# Substitutions in an antibody Fv against a glutaredoxin family protein

The starting design is an antibody Fv modelled against a glutaredoxin family protein from Actinomycetota, where it lies across a stretch of strand, a helix and nearby loops. All structures and binding effects described here are computed predictions, not measurements.

Target sequence: MSLVLFSRPGCHLCDDARVILDRLGEPYEEVDITVDDALHAAYLERIPVVALDGKELFELFVDEPALRGRLDRVNRR

Starting design: VH: QVQLQESGAGLVKPSETLSLTCGVAGGSITGYPWSWIRQPPGKGLEWIGEIRYGAATNYNPSLKSRVTISVDTSKSQFSLKLSSVTAADTAVYYCARTLIVNYLESGFGYWGQGTLVTVSS VL: DIQMTQSPSILSASVGDRVTITCRASQSINIDLAWYQQKPGKAPTLVIYDADRLHSGVPSRFSGTESGTEFTLTISSLQPDDFATYYCQQDQSHPYTFGQGTKLEIK

HC and LC mark the binder's heavy and light chains, each numbered sequentially and not by an antibody scheme.

The light chain meets the target's basic residues with acids. LC Asp32 forms salt bridges with target Lys55 and Arg70, LC Asp91 with Lys55, and LC Asp50 with Arg73. In CDR-H3, HC Leu104 rests against target Leu57, Phe58, Ala66 and Arg70, between strand and helix. In CDR-H2, HC Arg52 pairs with target Glu59 while lying near the like charge of target Arg46.

Each mutant is made from, and compared with, the best design so far, called the parent.

## 1. LC D32W

True or false: LC D32W strengthens binding to the target.

False; predicted binding gets weaker. LC Asp32, in CDR-L1, lies against target Lys55 and pairs with both it and Arg70. The mutant cannot be placed reliably on the target, so its contacts are unknown, though a bulky, neutral ring is plausibly a poor partner for these charges. Aspartate stays.

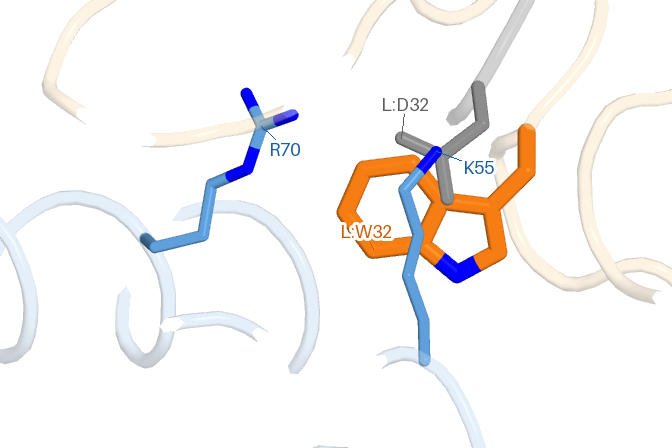
LC D32W with target Lys55 and Arg70, showing the old side chain in gray, the new one in orange and target residues in blue. Throughout, dashed lines are the polar contacts of just the one model drawn; the description keeps to bonds found in a majority of the models.

## 2. HC Y53R

Does HC Y53R represent an improvement in binding?

Yes, an improvement is predicted. HC Tyr53, in CDR-H2, has no consistent contact with the target. Arginine reaches target Glu59 to form a salt bridge and lies against loop residues Arg46 and Leu60, so its length and charge probably both help.

The interface also shifts. HC Arg52 gives up its bridge to Glu59, HC Asn102 gains a backbone hydrogen bond with that residue, and LC Asp50 pairs with target Arg70. This mutant becomes the parent.

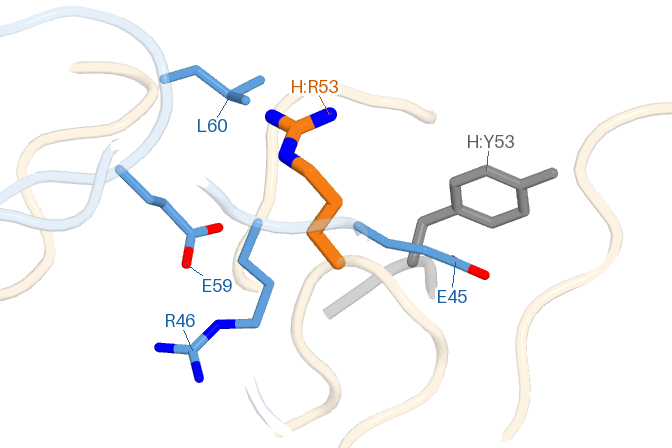
HC Y53R with target Glu45, Arg46, Glu59 and Leu60, the old binder overlaid on the new pose.

## 3. HC L104I

Relative to the parent, is the HC L104I mutant a tighter or a looser binder?

Much tighter, by prediction. In this parent, HC Leu104 lies along target strand residues Glu56, Leu57 and Glu59, with a backbone hydrogen bond to Leu57. Isoleucine instead contacts Phe58 on the strand and Ala66 and Arg70 on the helix. The isomers differ in where they branch, which suggests that shape helps seat the loop.

Neighbours may share in the gain. HC Tyr103 moves from target Ala66 and Arg70 to Asp63, and HC Glu105 gains a backbone hydrogen bond to target Lys55, while HC Asn102 loses its bond to Glu59. The substitution is carried forward.

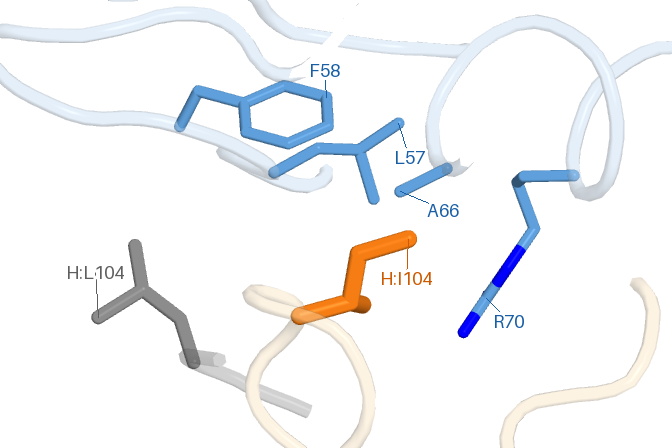
HC L104I with target Leu57, Phe58, Ala66 and Arg70, the old binder overlaid on the new pose.

## 4. HC R53N

What is the expected affinity change for HC R53N?

A decrease is expected. Asparagine hydrogen-bonds to target Glu59, but loses arginine's salt bridge and its packing against target Arg46 and Leu60. HC Arg52 also parts from Arg46. A short, neutral side chain seems unable to replace a long, charged one here, and the parent is kept.

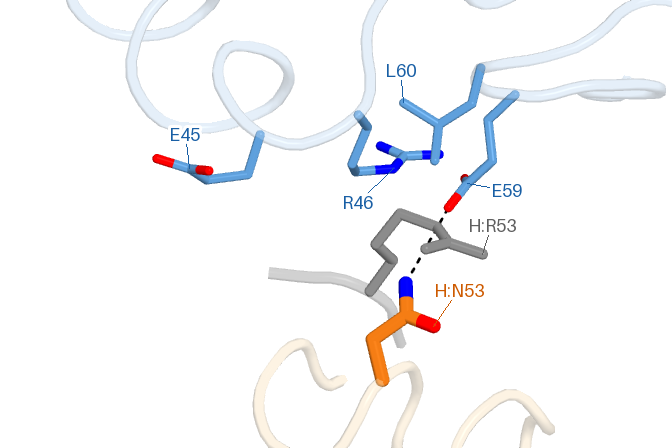
HC R53N with target Glu45, Arg46, Glu59 and Leu60.

## 5. LC D91Y

What consequence does LC D91Y have for binding?

Essentially none is predicted. LC Asp91, in CDR-L3, holds target Lys55 through a salt bridge and a backbone hydrogen bond, and tyrosine keeps only the latter. This charge appears dispensable, perhaps because LC Asp32 still pairs with the same lysine. The substitution is not carried forward.

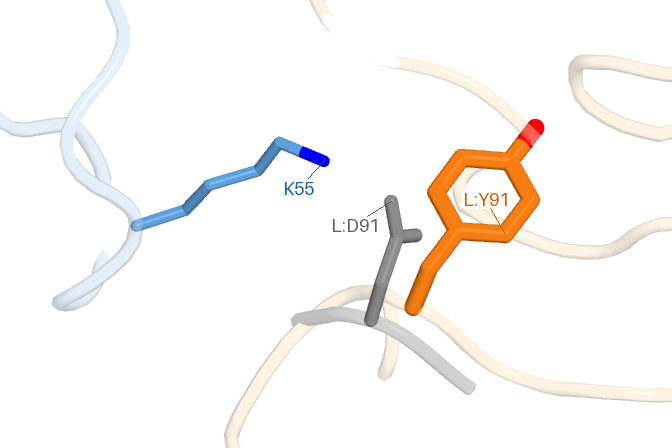
LC D91Y with target Lys55.

## 6. LC D32Q

True or false: LC D32Q strengthens binding to the target.

False; computed binding is essentially unchanged. Glutamine gives up the salt bridges to target Lys55 and Arg70, yet still lies against the lysine and hydrogen-bonds to the arginine. LC Tyr96 also gains a hydrogen bond to Lys55. Neutral polar partners apparently make up for the lost charge. The parent stands.

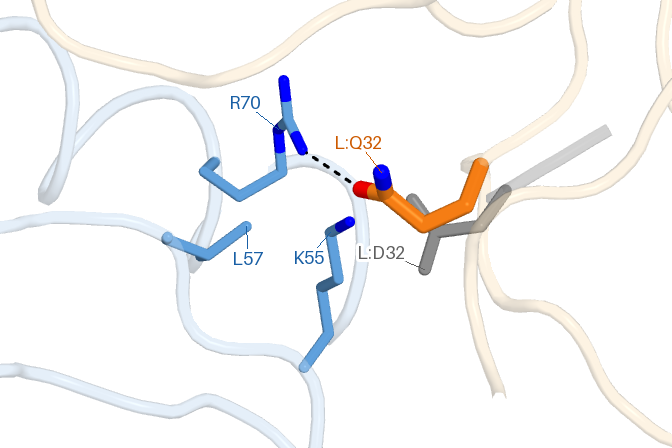
LC D32Q with target Lys55, Leu57 and Arg70.

## 7. HC R53G

Does HC R53G represent an improvement in binding?

No, the prediction is a regression. With no side chain, glycine loses the salt bridge to target Glu59 and the packing against Arg46 and Leu60. Tyrosine, asparagine and glycine all fall short of arginine here, which supports the idea that those contacts matter. HC Arg53 stays.

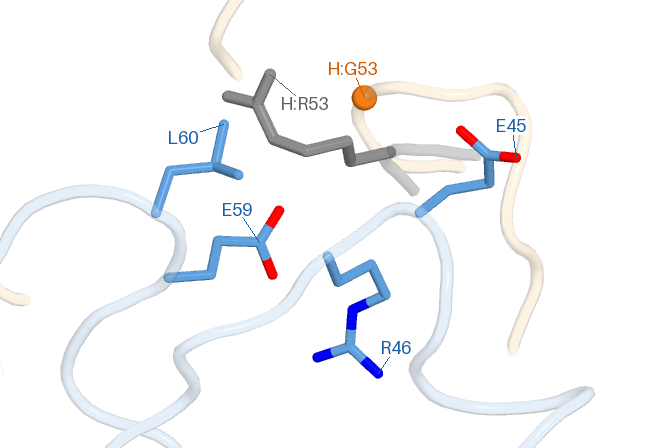
HC R53G with target Glu45, Arg46, Glu59 and Leu60.

## 8. HC R52S

Relative to the parent, is the HC R52S mutant a tighter or a looser binder?

Looser, as modelled. In the current parent, HC Arg52 again pairs with target Glu59 and also rests against Arg46, whereas serine only grazes Glu59. Its neighbour HC Arg53 loses its own salt bridge and packing, and new hydrogen bonds from CDR-H2 to target Leu57 and Glu59 do not make up the difference. HC Arg52 may therefore help position the loop, and it is kept.

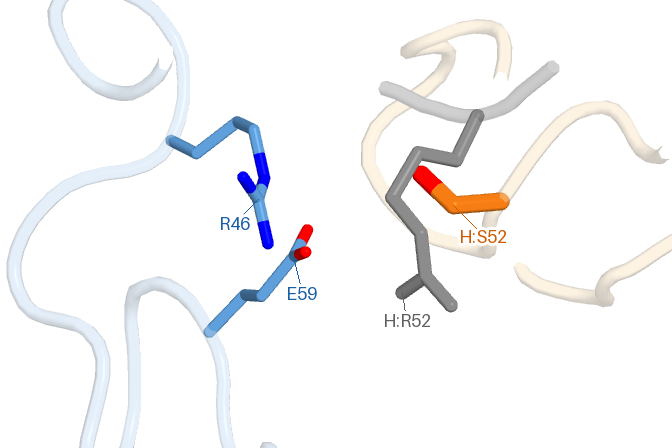
HC R52S with target Arg46 and Glu59.

## 9. HC A56R

What is the expected affinity change for HC A56R?

An increase is expected. HC Ala56, in CDR-H2, only brushes target Ala42 and Arg46. Arginine forms a salt bridge with target Glu59 and takes over the packing against Arg46 from HC Arg52 and Arg53. It sits near the positive charge of Arg46, but the added pairing with Glu59 seems to outweigh any repulsion. This mutant becomes the parent.

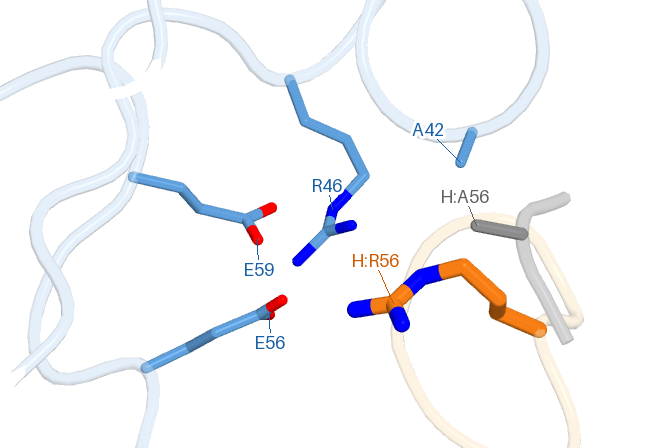
HC A56R with target Ala42, Arg46, Glu56 and Glu59.

## 10. HC Y103T

What consequence does HC Y103T have for binding?

Predicted binding becomes much weaker. HC Tyr103, in CDR-H3, lies against target Phe58 and Asp63, while threonine makes only glancing contact with Leu57, Phe58 and Ala66. LC Asn30 also loses contact with target Val74. Lost packing or an awkward fit for the branched threonine could be responsible, and this mutant alone cannot distinguish them. Tyrosine stays.

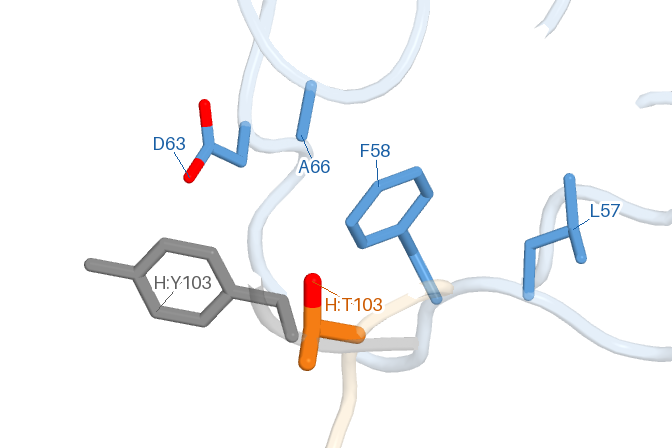
HC Y103T with target Leu57, Phe58, Asp63 and Ala66.

## 11. HC S106F

True or false: HC S106F strengthens binding to the target.

False; modelled binding weakens. At this CDR-H3 position, serine and phenylalanine alike scarcely reach target Arg70, so direct contacts do not explain the result. Some contacts form elsewhere, but HC Tyr103 comes away from target Phe58, hinting that the added bulk disturbs the loop. The parent is retained.

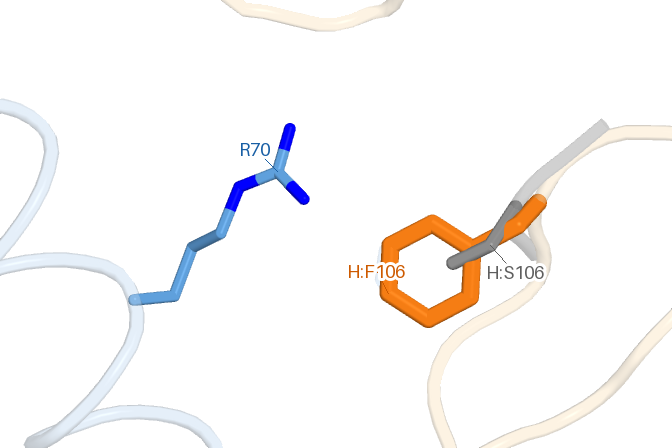
HC S106F with target Arg70.

## 12. LC D52E

Does LC D52E represent an improvement in binding?

No; predicted binding is neither better nor worse. LC Asp52, in CDR-L2, forms a salt bridge with Arg73 on the target helix. Glutamate keeps it and adds packing there, while LC Arg53 loses its packing against Arg73 and LC Glu66 against target Arg77. Either acid seems to serve, and aspartate stays.

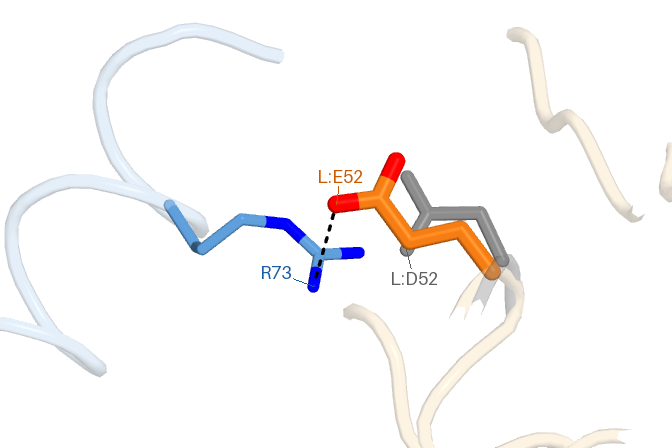
LC D52E with target Arg73.

## 13. HC Y103G

Relative to the parent, is the HC Y103G mutant a tighter or a looser binder?

Neither; computed affinity roughly matches the parent's. Glycine loses the ring's packing against target Phe58 and Asp63 and only skims Leu57 and Phe58. Loss of the ring therefore cannot by itself explain threonine's large penalty. A better inference is that branching next to the backbone suits this loop poorly, whereas flexible glycine can adapt. The parent keeps tyrosine.

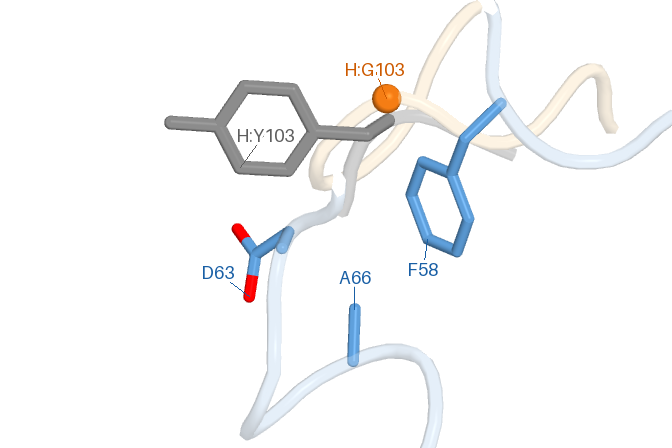
HC Y103G with target Phe58, Asp63 and Ala66.

## 14. LC N30Y

What is the expected affinity change for LC N30Y?

A large decrease is expected. LC Asn30, in CDR-L1, hydrogen-bonds to target Asp53, touches Val74 and makes a backbone hydrogen bond to Arg77. Tyrosine merely leans on Asp53, and LC Asp50 loses its salt bridge to target Arg70. The ring is probably too large for a site where a compact amide links several parts of the target. Asparagine stays.

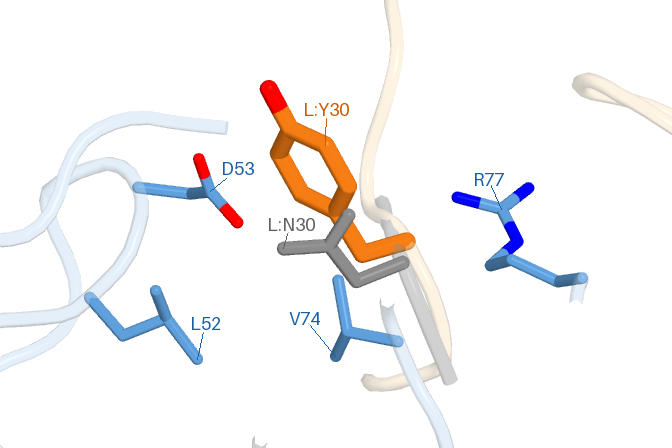
LC N30Y with target Leu52, Asp53, Val74 and Arg77.

## 15. LC D32I

What consequence does LC D32I have for binding?

Binding is predicted to become much weaker. Isoleucine still lies against target Lys55 but offers no polar group to it or to Arg70. HC Glu105 gains a salt bridge to Lys55 without rescuing the design. With glutamine tolerated and tryptophan disfavored in earlier parents, the position seems to need a modestly sized hydrogen-bond acceptor more than a charge. LC Asp32 stays.

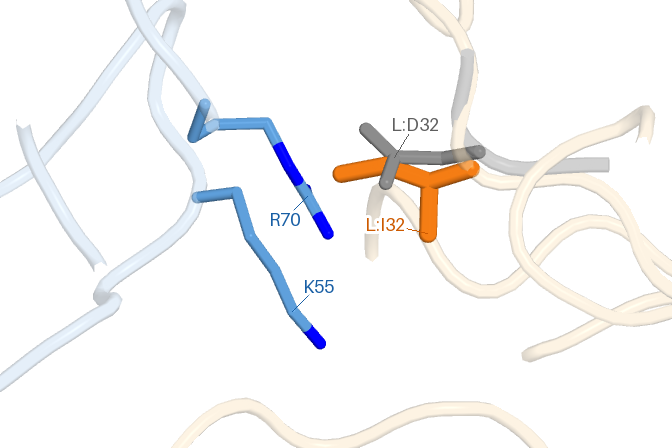
LC D32I with target Lys55 and Arg70.

## 16. LC R53Q

True or false: LC R53Q strengthens binding to the target.

False; predicted binding is about the same. LC Arg53, in CDR-L2, rests against target Arg73 despite their like charges, and glutamine hardly reaches it. Relief from repulsion may be cancelled by the lost packing. The parent is unchanged.

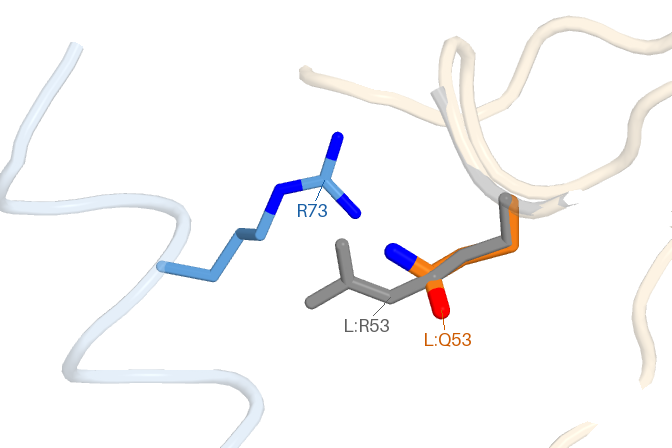
LC R53Q with target Arg73.

## What this target wants from a binder

The best design overall is mutant 9, which carries HC Y53R + A56R + L104I with the starting light chain. It is predicted to bind far better than the starting design, and its interface is modelled with confidence.

Final design: VH: QVQLQESGAGLVKPSETLSLTCGVAGGSITGYPWSWIRQPPGKGLEWIGEIRRGARTNYNPSLKSRVTISVDTSKSQFSLKLSSVTAADTAVYYCARTLIVNYIESGFGYWGQGTLVTVSS VL: DIQMTQSPSILSASVGDRVTITCRASQSINIDLAWYQQKPGKAPTLVIYDADRLHSGVPSRFSGTESGTEFTLTISSLQPDDFATYYCQQDQSHPYTFGQGTKLEIK

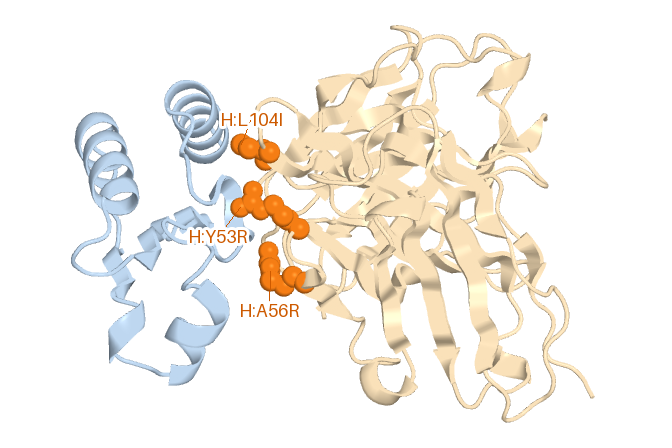
The final complex, with the target in pale blue, the binder in pale orange and side chains that differ from the start as orange spheres.

In CDR-H2, the predictions favor long, positive side chains near target Glu59. Arginines at HC 53 and 56 pair with it in the final design, despite the nearby target Arg46, and arginine is also preferred to serine at HC 52. In CDR-H3, they strongly favor isoleucine over leucine at HC 104, against target Phe58 and Arg70. HC 103 accepts tyrosine or glycine, but threonine there and phenylalanine at HC 106 are best avoided.

On the light chain, the predictions favor polar partners for target Lys55, Arg70 and Arg73, with aspartate or glutamine at LC 32 and either acid at LC 52. The charges at LC 53 and 91 each appear optional. The positions to protect are LC 30, where compact asparagine bonds to target Asp53 and tyrosine fares far worse, and LC 32, where hydrophobic side chains weaken predicted binding.